The starting design is a 72-residue minibinder that lays its second and third helices against the target, an HTH arsR-type domain-containing protein from Bacillota.

Target: MERDYRAAARVFKALCDPKRLAILEELRGGEKCACVLQEPMELTQSGLSYHMKVLCESGLVESRQEGKWTHYQLSRTGRDYAVKLLLELTTPVTEQGTPLE

Starting design: MSKKERLIQLLEKFKAGGAKNFSPNDFEETDDLIVKIFKEESKESMEIADAYDGVILRFDEAYMKYLKKKKQ

Modelled complex:
């Protein structure tokens, strides 16, 4: 099975920023619109837009457009992919390729 | 000039000279273009995000400082 390292790297890139981690923590409370996220994060409108773009492209966050408002929520599928990815990349294998865990 | 091309021009300007090179209009135009372009689900918007990652973060810091001073 061939692993897509570009897609994998996007997941880890999304997690590699303190503000994006704080955004994920805020979204643990449920779906929120961009305006609700922006002020407590001390981000400009473009700064929030950039961070949410990175989070959405990673699969960790999903967006929903409602008129002129964008809403964001955590993705269970994105989380499961990221956990599986981390475990697979960091679990040693035998000479036959069987996980040693 | 397309919105993408204009944004790249402004990001390159910020990369080269930072906040000192940015007028109030430059800040506002860049903010607007980032918001509009990153609403697009396109390969081009993702390429800009990848290429200018650090520049956009520093732009946000600079623009936040500008906005706080303007409020005073």

On the binder's helix 2, Asp31, Ile34 and Val35 gather around target Ser46, while Phe38 rests on target Tyr50 and Lys53. Helix 3 adds several contacts with target Tyr50, pairs Asp50 with target Arg10 and Lys13, and brings Asp60, Tyr63 and Met64 to the loop around target Thr44. Residues belong to the binder unless marked as the target's. All structures and outcomes here are computed, and none is confirmed by experiment. Each mutant is built on and compared with the incumbent, the best design so far.

Q: Is the tyrosine 63 to serine mutant a weaker or stronger partner for the target?

A: Stronger, by prediction, and it becomes the incumbent. The helix 3 tyrosine leans on target Thr44, whereas serine only grazes it and Leu67 now packs there. Removing the bulky ring may let the helix settle better against this loop.

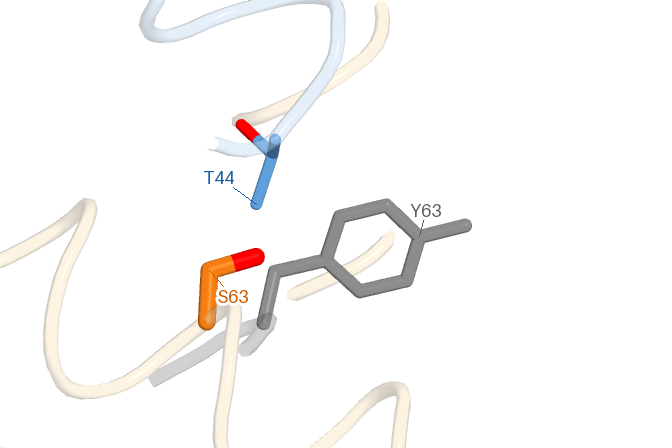
Tyrosine 63 to serine beside target Thr44, with the old side chain gray, the new one orange and the target blue. Only one of the repeated predictions is pictured each time, with dashes for its possible hydrogen bonds; the text follows the consensus of the predictions, so the two can differ.

Q: How are phenylalanine 38 to methionine and glutamate 47 to glutamine together expected to affect binding?

A: Binding is likely comparable, so the incumbent stays. Methionine keeps the ring's contacts with target Tyr50 and Lys53 and adds target Ser49, suggesting that a flexible hydrophobic chain can serve here. Position 47 makes no lasting contact either way.

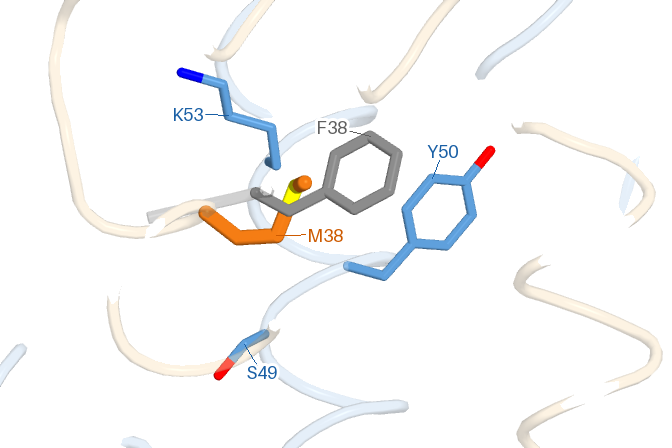
Phenylalanine 38 to methionine, with target Ser49, Tyr50 and Lys53.

Q: Do isoleucine 34 to leucine and aspartate 53 to tryptophan bring a gain in affinity?

A: No, predicted affinity falls sharply, and the binder cannot be placed reliably. In the incumbent, Ile34 touches target Ser46, while Asp53 forms a salt bridge with target Arg20 and a hydrogen bond with target Tyr50. Tryptophan cannot supply that charge, though either swap could be responsible.

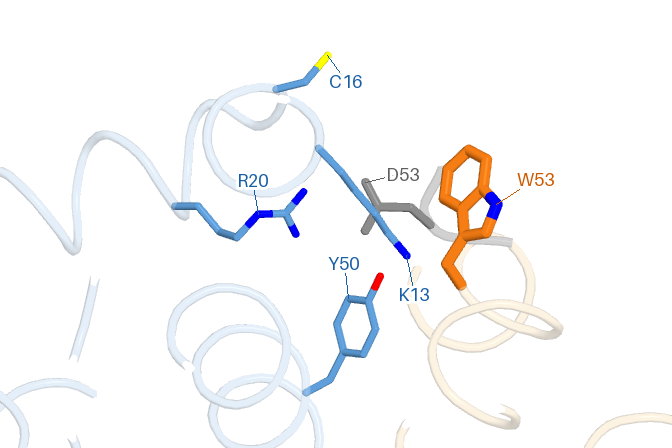
Aspartate 53 to tryptophan, with target Lys13, Cys16, Arg20 and Tyr50.

Q: Would glutamine 9 to glutamate with glycine 54 to aspartate count as affinity maturation?

A: Yes, modelled affinity improves, and both swaps carry forward. Neither position 9 in helix 1 nor position 54 in helix 3 steadily touches the target, before or after, so contacts do not explain the gain.

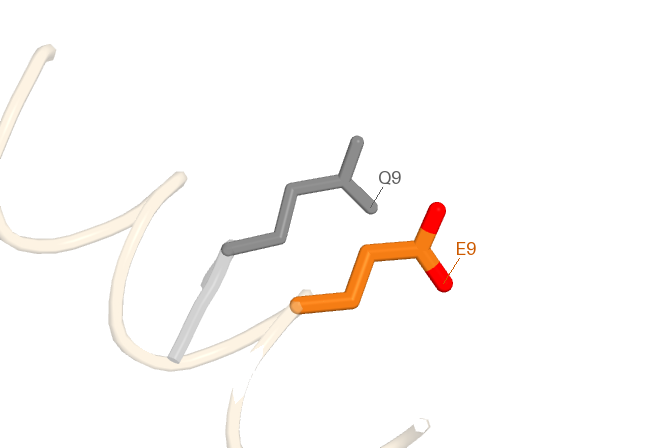
Glutamine 9 to glutamate, with no target residue near enough to draw.

Q: Does phenylalanine 38 to glutamate make a weaker or stronger partner?

A: Much weaker, the prediction says, with no dependable bound arrangement. Although target Lys53 offers a positive charge, a carboxylate is probably a poor substitute for nonpolar packing against that lysine and target Tyr50.

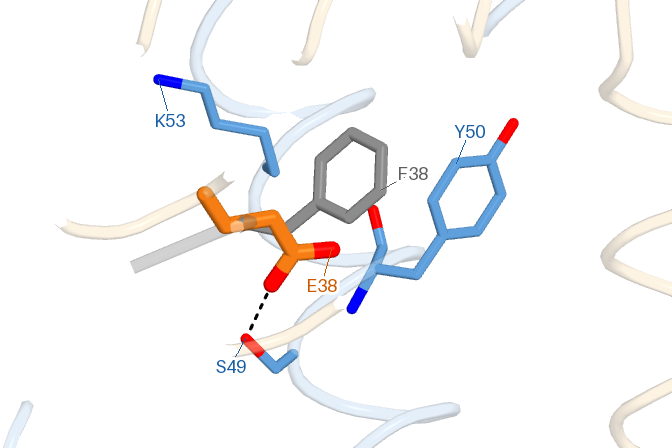
Phenylalanine 38 to glutamate, with target Ser49, Tyr50 and Lys53.

Q: What binding is expected from glutamate 40 to aspartate plus serine 42 to threonine?

A: Much like the incumbent's, and neither swap is kept. Loop residue 40 bonds to target Lys53 through its backbone, which a shorter side chain leaves intact. Residue 42 just brushes the same lysine in both forms.

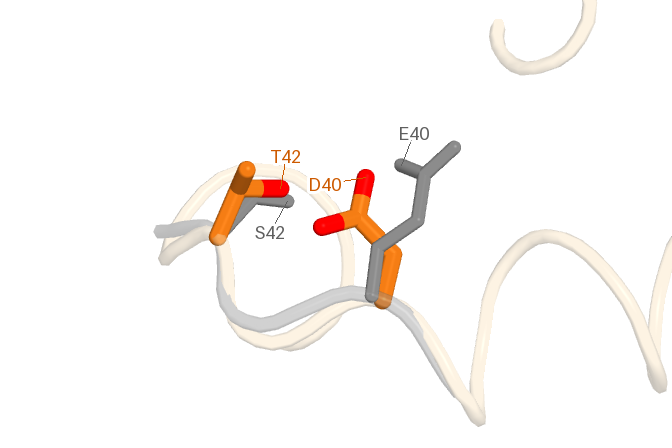
Serine 42 to threonine and glutamate 40 to aspartate, with no target residue near enough to draw.

Q: Is aspartate 31 to alanine a gain-of-affinity swap?

A: No, computed affinity drops steeply, and no convincing complex forms. Aspartate both hydrogen-bonds to and sits against target Ser46. The fit of this short polar side chain may anchor helix 2 in a way that a methyl group cannot.

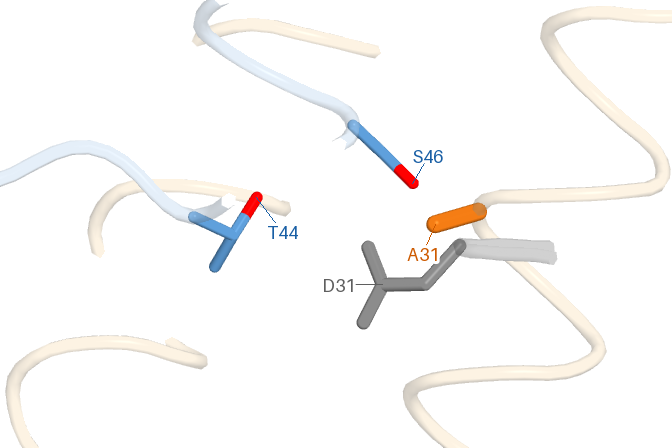
Aspartate 31 to alanine, with target Thr44 and Ser46.

Q: Would methionine 46 to asparagine with aspartate 60 to glutamine mature affinity?

A: No, the pair badly erodes predicted affinity. Met46 spans target Arg10, Lys53 and Glu57, but the shorter asparagine reaches only the last, hydrogen-bonding to it. Gln60 touches target Gly47 and lacks aspartate's bond to target Thr44. Either helix 3 loss could matter.

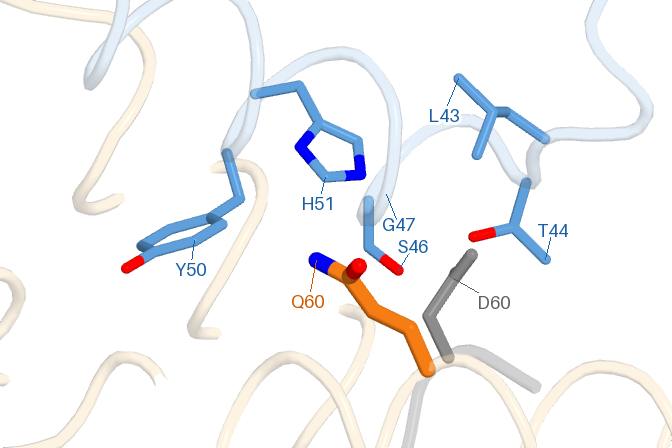
Aspartate 60 to glutamine, with target residues including Thr44 and Gly47.

Q: Is a mutant with phenylalanine 38 to isoleucine and serine 42 to arginine a weaker or stronger partner?

A: Far weaker, as modelled. Isoleucine still meets target Tyr50 and Lys53, while arginine finds no steady partner. Packing by Asp31, Val35 and Leu67 is reduced, suggesting that one or both swaps shift how the binder sits.

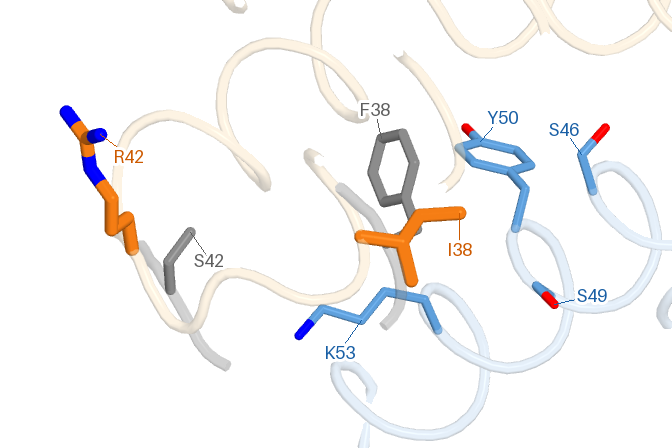
Phenylalanine 38 to isoleucine and serine 42 to arginine, with target Ser46, Ser49, Tyr50 and Lys53.

Q: What is the expected binding outcome of leucine 57 to glutamate?

A: Likely improved, and this mutant becomes the incumbent. Leucine's packing on target Asp17 gives way to two neighbouring negative charges, which does not explain a gain. Further along helix 3, however, Asp60 adds a bond to the backbone of target Thr44 and contact with target Gly47, which may outweigh the repulsion.

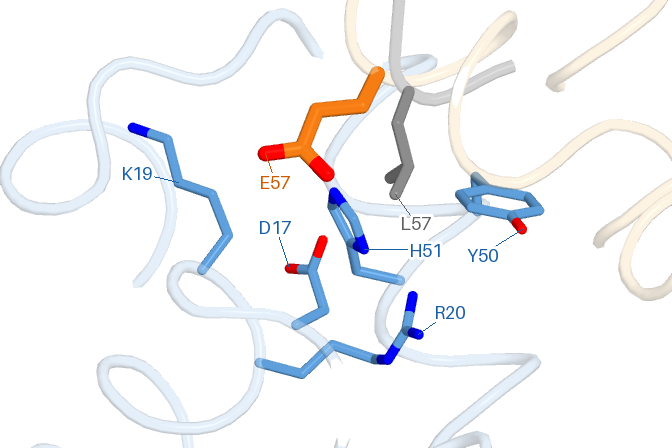
Leucine 57 to glutamate, with target Asp17, Lys19, Arg20, Tyr50 and His51.

Q: Do glutamate 41 to aspartate and alanine 49 to glutamate raise affinity?

A: No, they greatly reduce predicted affinity. Asp41 escapes the like charge of target Glu57, and Glu49 adds a salt bridge with target Lys13. Yet Met46 loses target Val54 and Asp53 stops packing on target Tyr50, so a larger residue 49 may displace its neighbours.

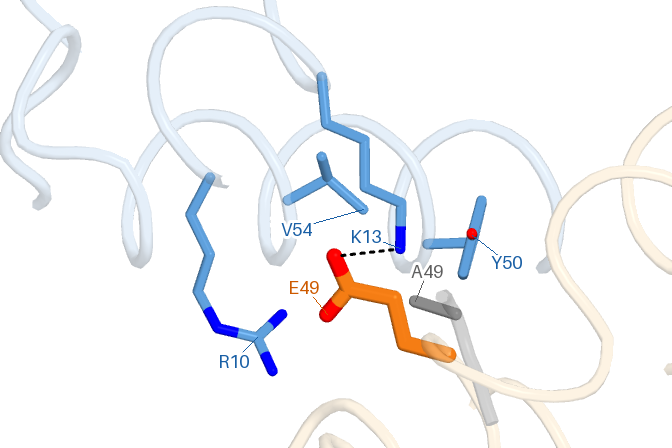
Alanine 49 to glutamate, with target Arg10, Lys13, Tyr50 and Val54.

Q: Would serine 63 to tyrosine be an affinity-maturing change?

A: No, restoring the original residue severely erodes computed affinity. The ring regains target Thr44, but Asp60 loses its hold on target Gly47 and Asp53 its packing on target Tyr50. This supports the idea that bulk here keeps helix 3 from seating well.

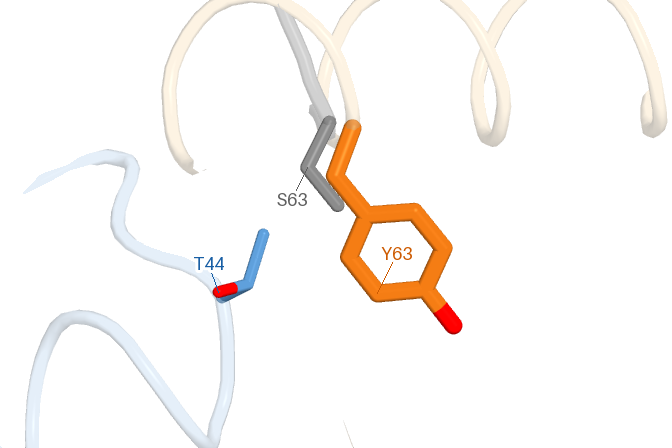
Serine 63 to tyrosine, with target Thr44.

Q: Is the aspartate 50 to serine mutant a weaker or stronger partner?

A: It is predicted to be much weaker. Salt bridges to target Arg10 and Lys13 vanish, leaving a backbone hydrogen bond to the lysine, and Met46 slips off the arginine. This basic patch appears to need a negative partner.

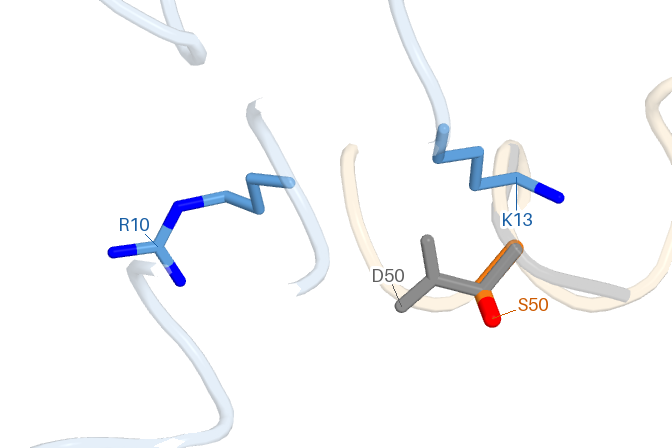
Aspartate 50 to serine, with target Arg10 and Lys13.

Q: How is binding expected to change with phenylalanine 38 to leucine and glutamate 40 to serine?

A: It is likely heavily impaired, and the binder's position becomes uncertain. Since residue 40 bonds through its backbone, a plausible cause is that branched leucine fits target Tyr50 and Lys53 less well than the flat ring, but neither swap is tested alone.

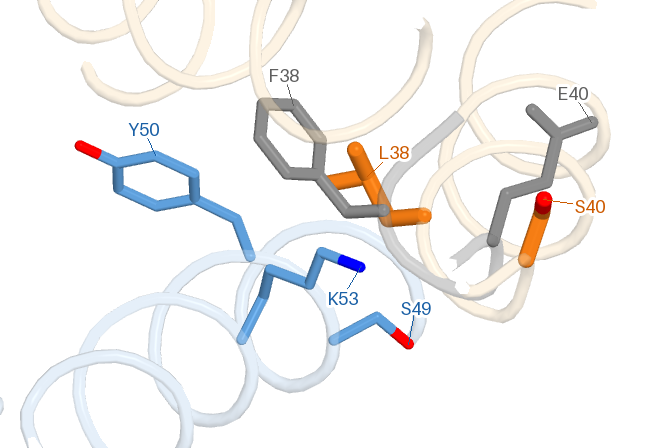
Phenylalanine 38 to leucine and glutamate 40 to serine, with target Ser49, Tyr50 and Lys53.

Q: Are aspartate 31 to glutamate and isoleucine 34 to phenylalanine a gain-of-affinity pair?

A: No, modelled affinity is far lower. Glu31 keeps the hydrogen bond to target Ser46 without the packing, Phe34 hardly reaches that serine, and Asp60 loses target Gly47. The larger side chains may prevent a close approach.

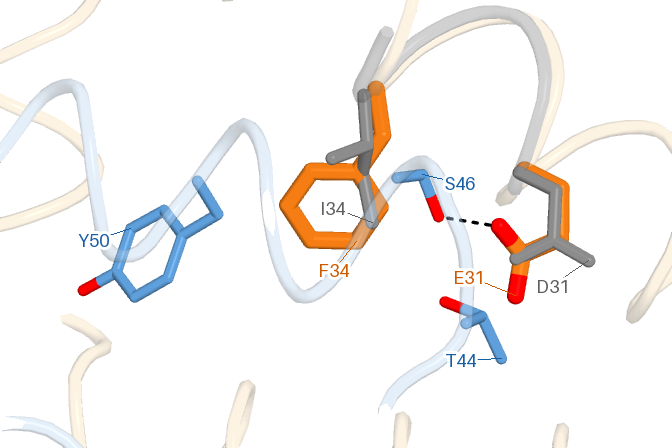
Aspartate 31 to glutamate and isoleucine 34 to phenylalanine, with target Thr44, Ser46 and Tyr50.

Q: Would methionine 64 to serine mature affinity?

A: No, a large loss is predicted. Methionine lies along target Glu42, Leu43 and Thr44, a loop that serine seems too short to cover. A new hydrogen bond from binder Glu57 to target His51 does not compensate.

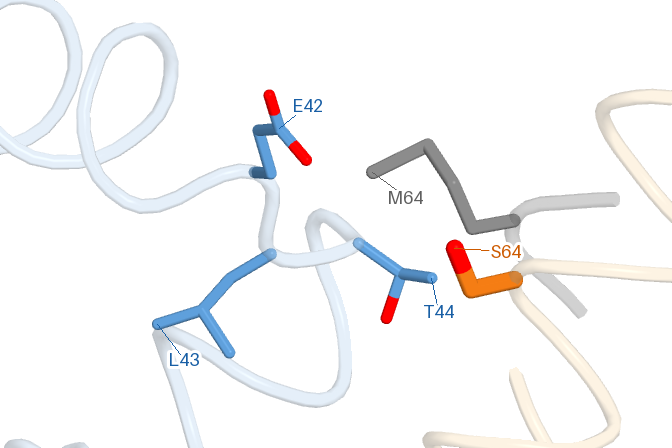
Methionine 64 to serine, with target Glu42, Leu43 and Thr44.

Q: Do alanine 49 to leucine and aspartate 60 to glutamate make a weaker or stronger partner?

A: Far weaker, by computation. Leucine reaches target Val54, but Met46 loses that contact and Asp50 its salt bridge with target Lys13. Glu60 makes several hydrogen bonds but no longer one to the backbone of target Thr44. Extra length at either position may upset the fit.

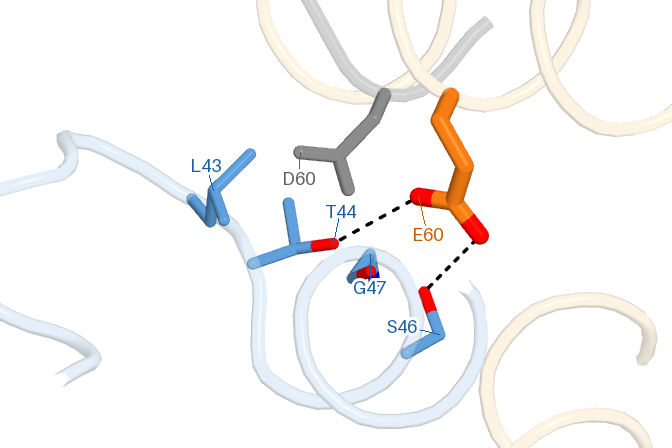
Aspartate 60 to glutamate, with target Leu43, Thr44, Ser46 and Gly47.

Q: What binding outcome is expected for aspartate 31 to tyrosine?

A: Likely greatly impaired. Tyrosine lies against target Thr44 and Ser46 but bonds to the serine's backbone instead of its side chain. As with alanine and glutamate, the result suggests that this site prefers aspartate's particular reach and bonding.

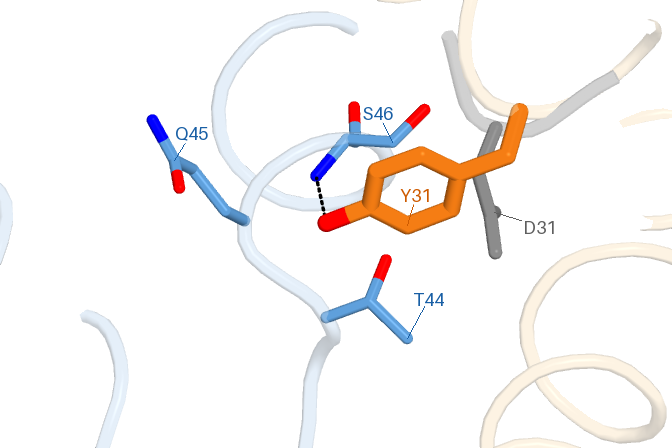
Aspartate 31 to tyrosine, with target Thr44, Gln45 and Ser46.

The best design overall carries tyrosine 63 to serine, glutamine 9 to glutamate, glycine 54 to aspartate and leucine 57 to glutamate. It is predicted to bind far better than the start, with a confidently modelled interface.

Final design: MSKKERLIELLEKFKAGGAKNFSPNDFEETDDLIVKIFKEESKESMEIADAYDDVIERFDEASMKYLKKKKQ

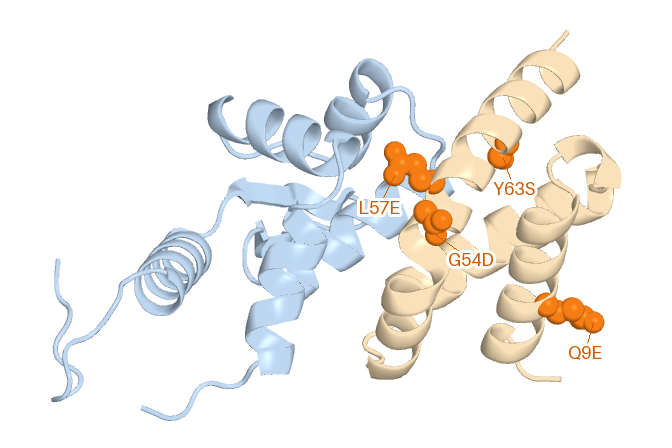
The final complex, with the target pale blue, the binder pale orange and side chains that differ from the start as orange spheres.

Against this target, the predictions favor short acidic side chains: Asp31 at target Ser46 and Asp50 at target Arg10 and Lys13. Paired swaps suggest the same for Asp53 at target Arg20 and Tyr50, and Asp60 at target Thr44 and Gly47. They also favor hydrophobic cover from Phe38, or perhaps methionine, over target Tyr50 and Lys53, and from Met64 along the target's loop. Position 63 does better with serine than tyrosine, and position 57 with glutamate than leucine. Ile34, Met46 and the small Ala49 are worth keeping, though each is changed only alongside another swap. Avoid removing or lengthening the anchoring aspartates, putting a negative charge at 38, or adding bulk that wins a contact at its neighbours' expense.